# Reviewing a minibinder for a GatB/YqeY domain protein

The starting design is a 67-residue minibinder, two helices joined by an acidic loop, set against a GatB/YqeY domain-containing protein from Chloroflexota.

Target: MSLKDRLTEDLKQAMRQGDERRKSTIRLVRAAITNAEIERGEELGDDKVLAIIAKQAKQRRESVAAFARAGRQDLVDQEEEELKILLSYLPAQMSRDEIEVVARQVIVEVGATSLAQMGEVMRRLMSQLKGKADGSLVNQVVREILTGEPKTS

Starting design: QSVDGESRKLLVALLFHFMRQQIANMLAEADDDDDDDDDGMSESVQDKVRFFERFAELAEAFAERNQ

In silico complex, binder last:
């Protein structure tokens, strides 16, 4: 079953259950997919659908952080509900330690010794991780490795 | 003088939050479950979703940059 089929089936189930947040979140994803298919003139495969979902999840993470810093817990709660729904379609998210293992492997493969190679490292890493990790966290981990800064375990 | 990056991120988060609510409401009103074709979204709704996606890209870039 494709991700598009899962989204359609899950929307039908959310409608039966009266799950307003889930319905809203899935509709936004499906609309983004439809617009991308119109622009490309072809149907999207799971890899591109996954990218759309990951992008929307990233937006929710950033909103959670911003609302939390502003003390708006009411908005945090709403964004986190939508984020959880989006994450349910993505691969299991990697921990910081798991990201570090892969990042060190990619850094060795690239031969990166400084931030000058950051772009190449990030490009290869994000391609391998395919939405399993928040790009901001991955960026932070790579920076810490390349600069030798201490990390908190 | 530099603009507070925290304030830009908050503004962008608020815009995304309320725009998403508006678009989701329009999609719910336009949702016609009898169609097997997901292309059935109206042109007006499609345009608004596309505008939001482009606006989101620009807004994220402004929120991330410290100029």
């Amino acid at each position: 079953m494709s991700l598009k089929d899962r989204l359609t089936e899950d929307l039908k189930q959310a409608m039966r259950q009266g799950d307003e947040r889930r319905k809203s979140t899935i509709r936004l994803v499906r609309a983004a997919i439809t617009n991308a298919e119109i622009e490309r003139g072809e149907e999207l495969g799971d890899d591109k659908v996954l990218a759309i979902i990951a992008k929307q999840a990233k937006q929710r993470r950033e909103s959670v952080a911003a609302f939390a810093r502003a003390g708006r817990q009411d908005l945090v709660d709403q964004e986190e509900e939508e984020l959880k729904i989006l994450l349910s379609y993505l691969p299991a998210q990697m921990s910081r330690d798991e990201i570090e293992v892969v990042a060190r492997q990619v850094i060795v493969e690239v031969g990166a010794t400084s931030l000058a190679q950051m772009g190449e490292v990030m490009r290869r890493l994000m391609s391998q991780l395919k939405g399993k990790a928040d790009g901001s966290l991955v960026n932070q981990v790579v920076r810490e490795i390349l600069t030798g800064e201490p990390k908190t375990s | 003088q530099s603009v507070d990056g925290e304030s830009r991120k908050l503004l962008v988060a608020l815009l995304f939050h309320f725009m998403r609510q508006q678009i989701a409401n329009m999609l719910a009103e336009a949702d016609d479950d009898d169609d097997d074709d997901d292309d059935g979204m109206s042109e007006s709704v499609q345009d608004k979703v596309r505008f939001f996606e482009r606006f989101a890209e620009l807004a994220e870039a402004f929120a991330e940059r410290n100029q």

The binder's first helix runs from the target's R69 and F67, past L28, to R27. Its loop and second helix meet the target around A31, N35 and Q59. All structures here are computed models, and the outcomes are predictions drawn from them, not measurements.

## 1. A13S and R20A

A13S with R20A is predicted to be deleterious. The binder's S13 still lies against target S63 and F67. Its A20 reaches only target L28, giving up arginine's packing on R60 and salt bridges to E79 and E82. Binder E60 also loses its hydrogen bond to target Q59. Lost bulk at position 20 may matter, though A13S could share the cost.

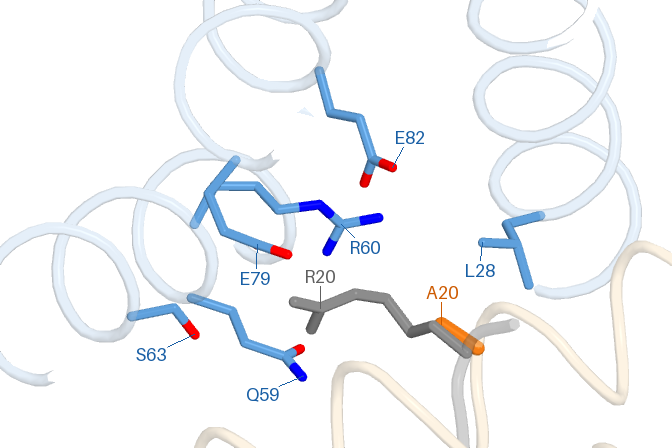
R20A near target L28, R60, E79 and E82, with the old side chain gray, the new one orange and target residues blue. Only one of the repeated predictions is pictured each time, with dashes for its possible hydrogen bonds; the text goes by what most predictions agree on, which may be fewer bonds.

## 2. Q21K and E57Q

The pair Q21K and E57Q is predicted to be neutral. Binder K21 forms a hydrogen bond to target Q78, which glutamine only grazed, while position 57 stays at the fringe of target K55. The new bond brings no net gain, and neither substitution is kept.

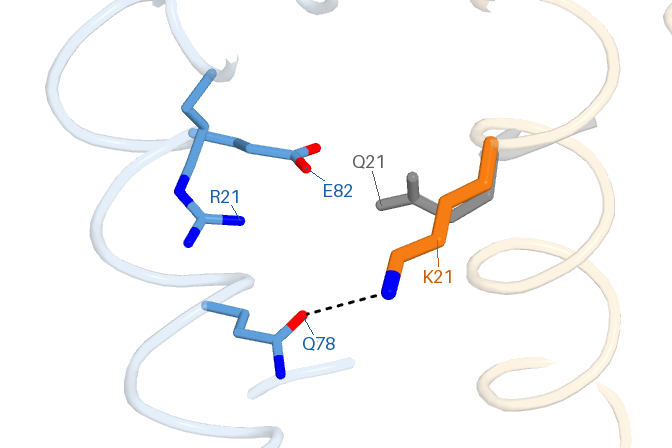
Q21K beside target R21, Q78 and E82.

## 3. L10I

L10I leaves the score essentially unchanged. The binder's isoleucine keeps target A70 but trades F67 for A66. Either aliphatic shape seems to suit this nonpolar patch, and leucine stays.

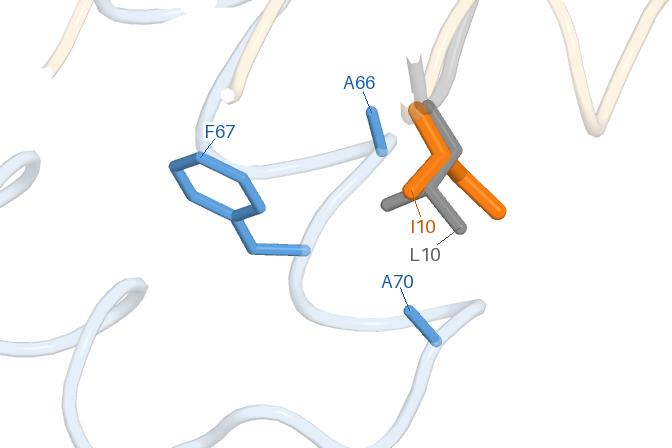
L10I with target A66, F67 and A70.

## 4. L27E and D39N

Together, L27E and D39N are predicted to be neutral. Binder E27 touches target R27 but leaves L28 and A31, and loop position 39 has no stable partner in either form. Binder A24 and M41 lose some packing, while binder D31 gains a salt bridge to target K23, which may compensate.

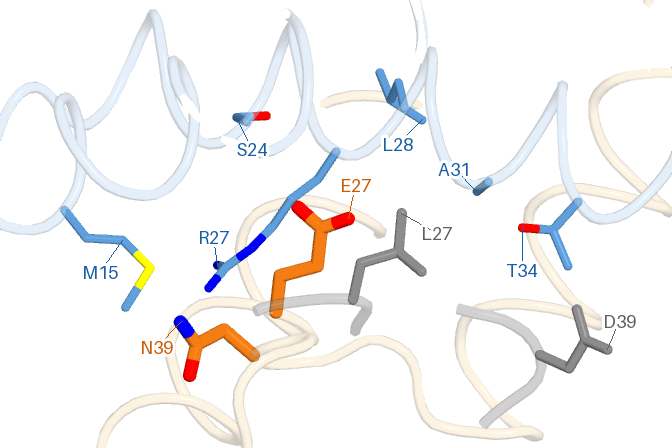
L27E and D39N, with target R27, L28, A31 and T34.

## 5. R20F and E53A

R20F with E53A scores level with the best design so far. Binder F20 rests against target L28, Q59 and R60, giving up the salt bridges but also removing a positive charge beside R60. Binder position 53 remains marginal. Set beside design 1, this suggests that filling the space at position 20 matters more than charge, although the accompanying substitutions differ.

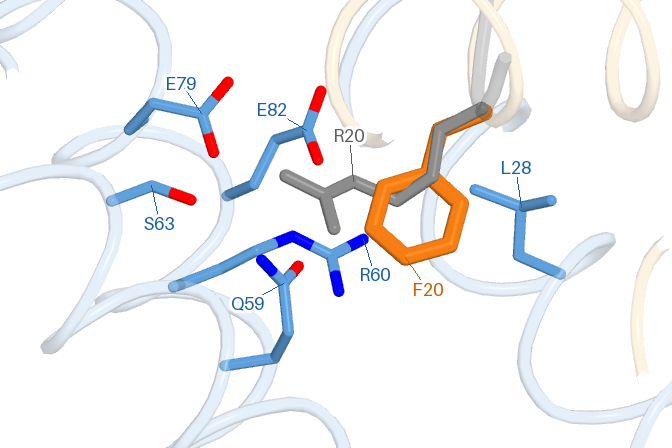
R20F among target L28, Q59, R60, E79 and E82.

## 6. F16L and D31E

F16L with D31E is predicted to be strongly beneficial. Binder L16 gives up phenylalanine's contact with target Q59. Binder E31 retains the packing and salt bridge with target R27, and binder Q46 now meets target I38.

Glutamate reaches farther than aspartate and generally favors a helix, while leucine may relieve crowding. The contacts alone do not explain so large a gain, and neither substitution can be credited separately. Both carry forward in the best design so far.

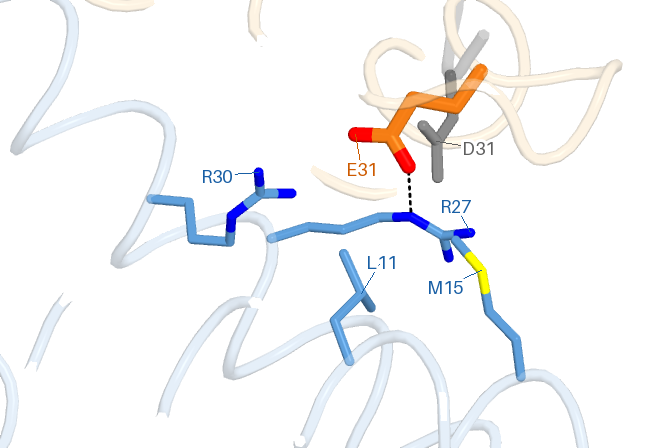
D31E near target R27 and R30.

## 7. F52Y

By the score, F52Y is inferior. Binder F52 has no lasting target contact, and tyrosine's hydroxyl adds a hydrogen bond to target Q59. However, binder H17 loses its bond to target Q78, and binder A24 comes off target L28. Accommodating the hydroxyl may disturb the first helix's fit.

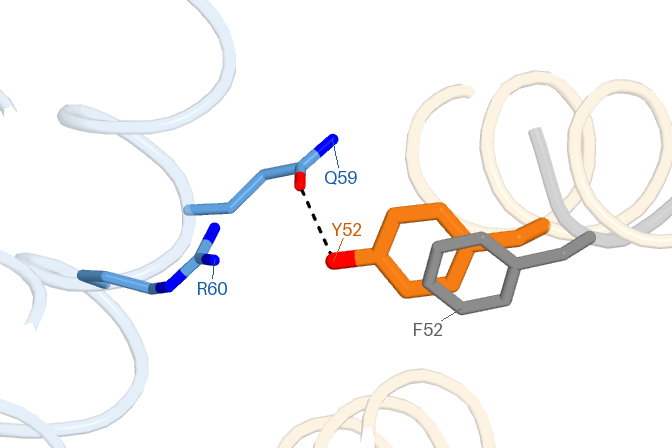
F52Y beside target Q59 and R60.

## 8. L14P and E60Y

L14P with E60Y is predicted to be severely deleterious. Binder P14 still touches target F67, but binder L10 no longer does, and binder A24 leaves target L28. Binder Y60 exchanges a hydrogen bond to target Q59 for one to S63 and packs against E62. A new salt bridge from binder E31 to target R30 does not rescue the design. Proline lacks the amide hydrogen a helix needs, making it a plausible cause, though Y60 may contribute.

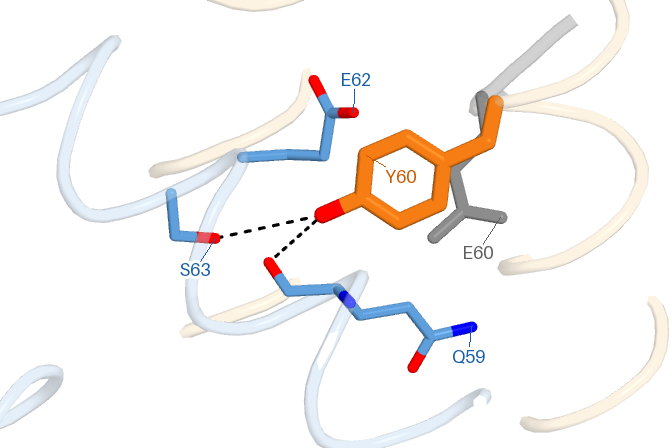
E60Y with target Q59, E62 and S63.

## 9. R50K

R50K is neutral in the prediction. Both binder side chains only brush target N35, and lysine also skims E39. Conserving the charge at such a peripheral position appears to change little.

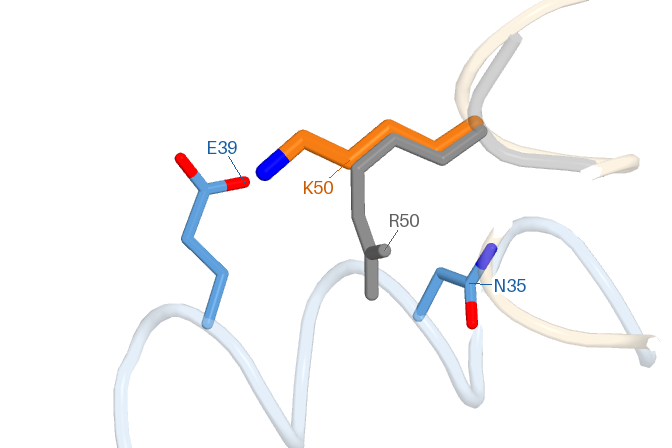
R50K near target N35 and E39.

## 10. A28P

A28P is inferior by the score. Binder position 28 replaces its packing on target R27 with a backbone hydrogen bond, but binder E31 loses both its packing and its salt bridge there. Binder Q46 also loses a backbone hydrogen bond with target N35. Proline probably distorts the helical turn that presents E31.

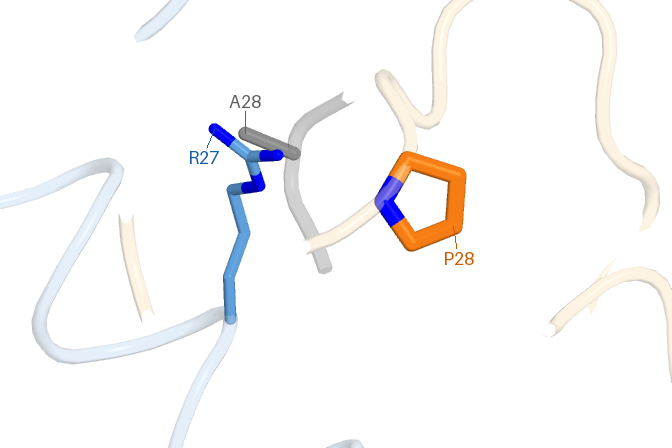
A28P beside target R27, with the old binder overlaid on the new pose.

## 11. E53Q

The score is about the same with E53Q. In the best design so far, binder E53 sits against target A32, and glutamine does likewise. Alanine offers no charged partner, so the missing charge plausibly costs little.

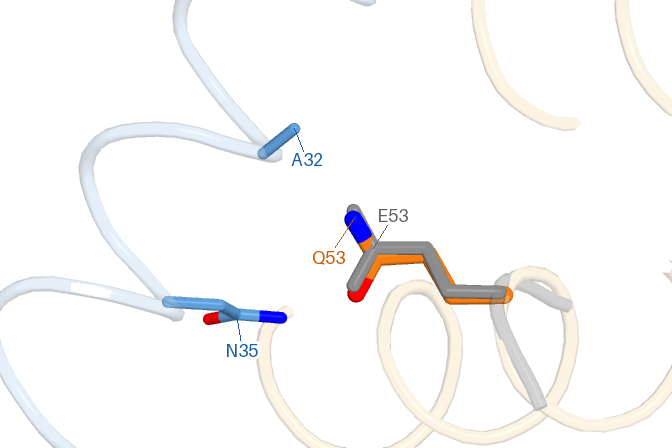
E53Q with target A32 and N35.

## 12. M41R and R50A

M41R with R50A is predicted to be neutral. Binder R41 abandons methionine's packing on target A31 and T34, A50 remains at the edge of target N35, and binder Q46 loses its backbone bond to N35. These contacts appear dispensable.

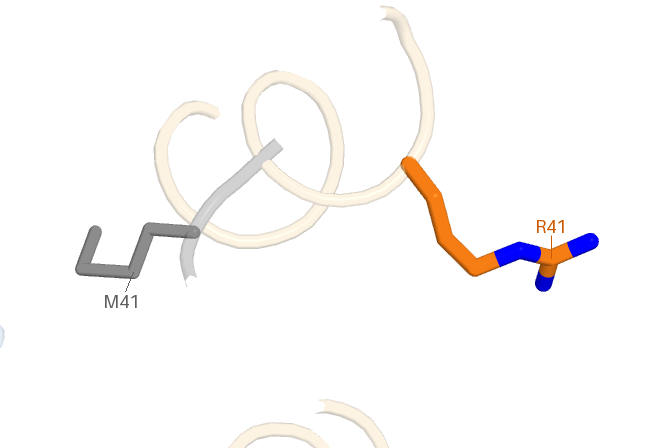
M41R, with the old binder overlaid on the new pose and no target residue near enough to draw.

## 13. A24M

A24M makes no real difference to the score. The binder's methionine covers the same target S24 and L28 as alanine. Meanwhile, binder I23, Q46 and V49 lose contact with target L28, I38 and N35, respectively. The extra bulk may simply displace other packing.

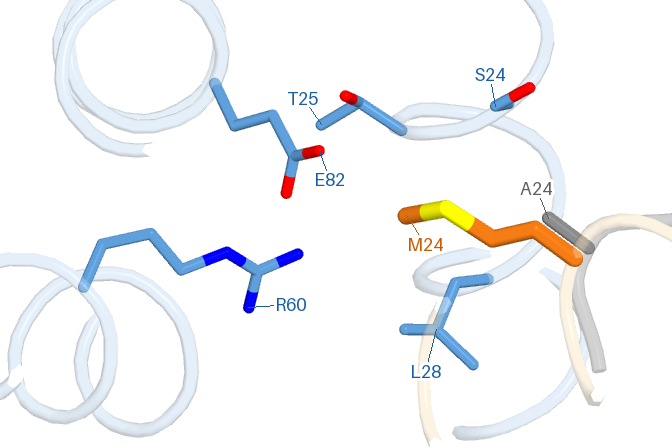
A24M near target S24, T25 and L28.

## 14. A56S

A56S is superior by the score. Binder position 56 only grazes target Q59 before and after, and binder Q46 loses its backbone bond to target N35. A small polar group may suit the neighboring glutamine, but the contacts show no clear cause. S56 joins L16 and E31 in the best design so far.

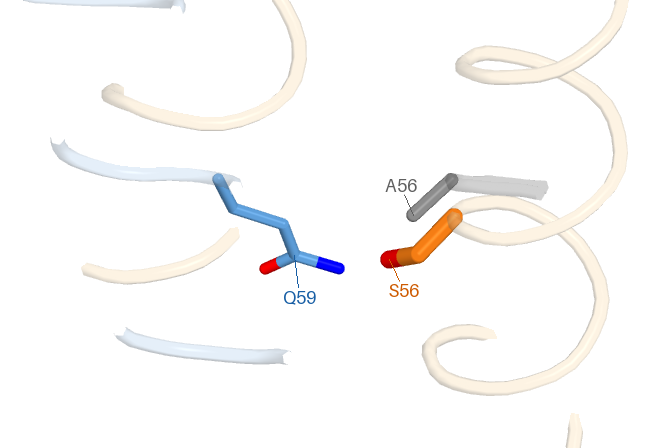
A56S beside target Q59.

## 15. A13K and L27S

A13K with L27S is predicted to be deleterious. Binder K13 keeps target S63 and F67, adding a salt bridge to E62 and a hydrogen bond to Q59's backbone. Binder S27 loses target A31 and scarcely reaches R27.

The binder shifts, gaining polar contacts with target Q78 and E82, while its I23 and A24 leave target L28. A long lysine in alanine's place may push the helix aside, or serine may support it too little. The pair does not separate these possibilities.

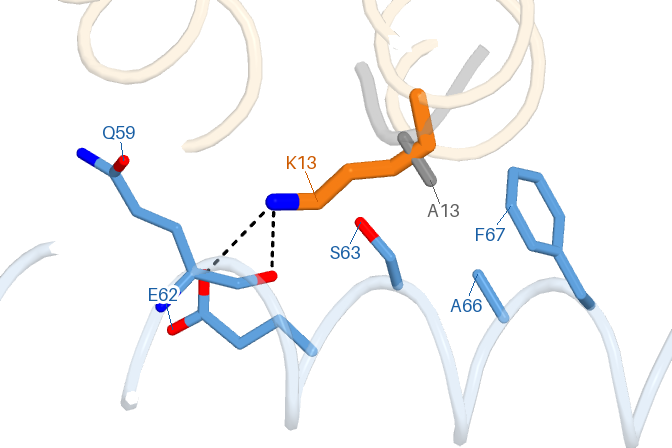
A13K among target Q59, E62, S63 and F67.

## 16. F52Y with S56 present

On this background, F52Y is predicted to be strongly deleterious. Binder Y52 again hydrogen-bonds to target Q59, and now binder S56 does too. Binder R20 gains a salt bridge to target E82, and binder Q46 regains its bond to target N35. Yet binder I23 and A24 leave target L28, and Q46 leaves target I38. As in design 7, added polar bonds seem a poor exchange for lost packing.

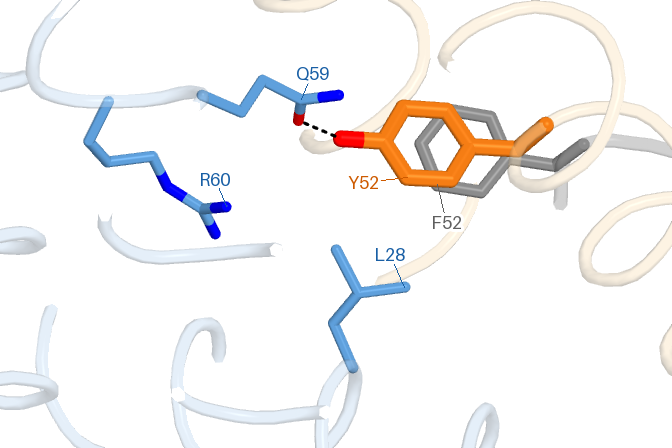
F52Y with target L28, Q59 and R60.

## The final design

The overall best is design 14, carrying F16L, D31E and A56S. It is far superior to the start by the score, and its interface is modelled with confidence.

Final sequence: QSVDGESRKLLVALLLHFMRQQIANMLAEAEDDDDDDDDGMSESVQDKVRFFERFSELAEAFAERNQ

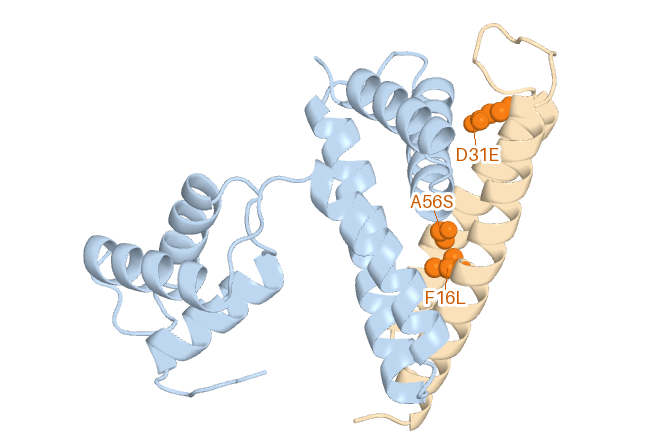
The final complex, with the target pale blue, the binder pale orange and side chains that differ from the start as orange spheres.

## What this target wants

The predictions favor an unbroken first helix seated along the target's F67, L28 and R27. Around F67, the binder presents aliphatic side chains at 10 and 14, a small alanine at 13, and H17, which also hydrogen-bonds to target Q78 and E79. Position 20 appears to need bulk, whether arginine or phenylalanine. Binder I23 and A24 supply nonpolar cover for target L28, and an acid at 31 pairs with target R27. The preferred combination has E31, L16 and S56.

Binder positions 21, 39, 41, 50, 53 and 57 look tolerant of the changes tried. The predictions argue against proline in the first helix, tyrosine at 52, and the pairs A13S with R20A and A13K with L27S. They also discourage buying polar contacts at the expense of packing: every design that pulls binder A24 off target L28 is inferior by the score, even with new hydrogen bonds.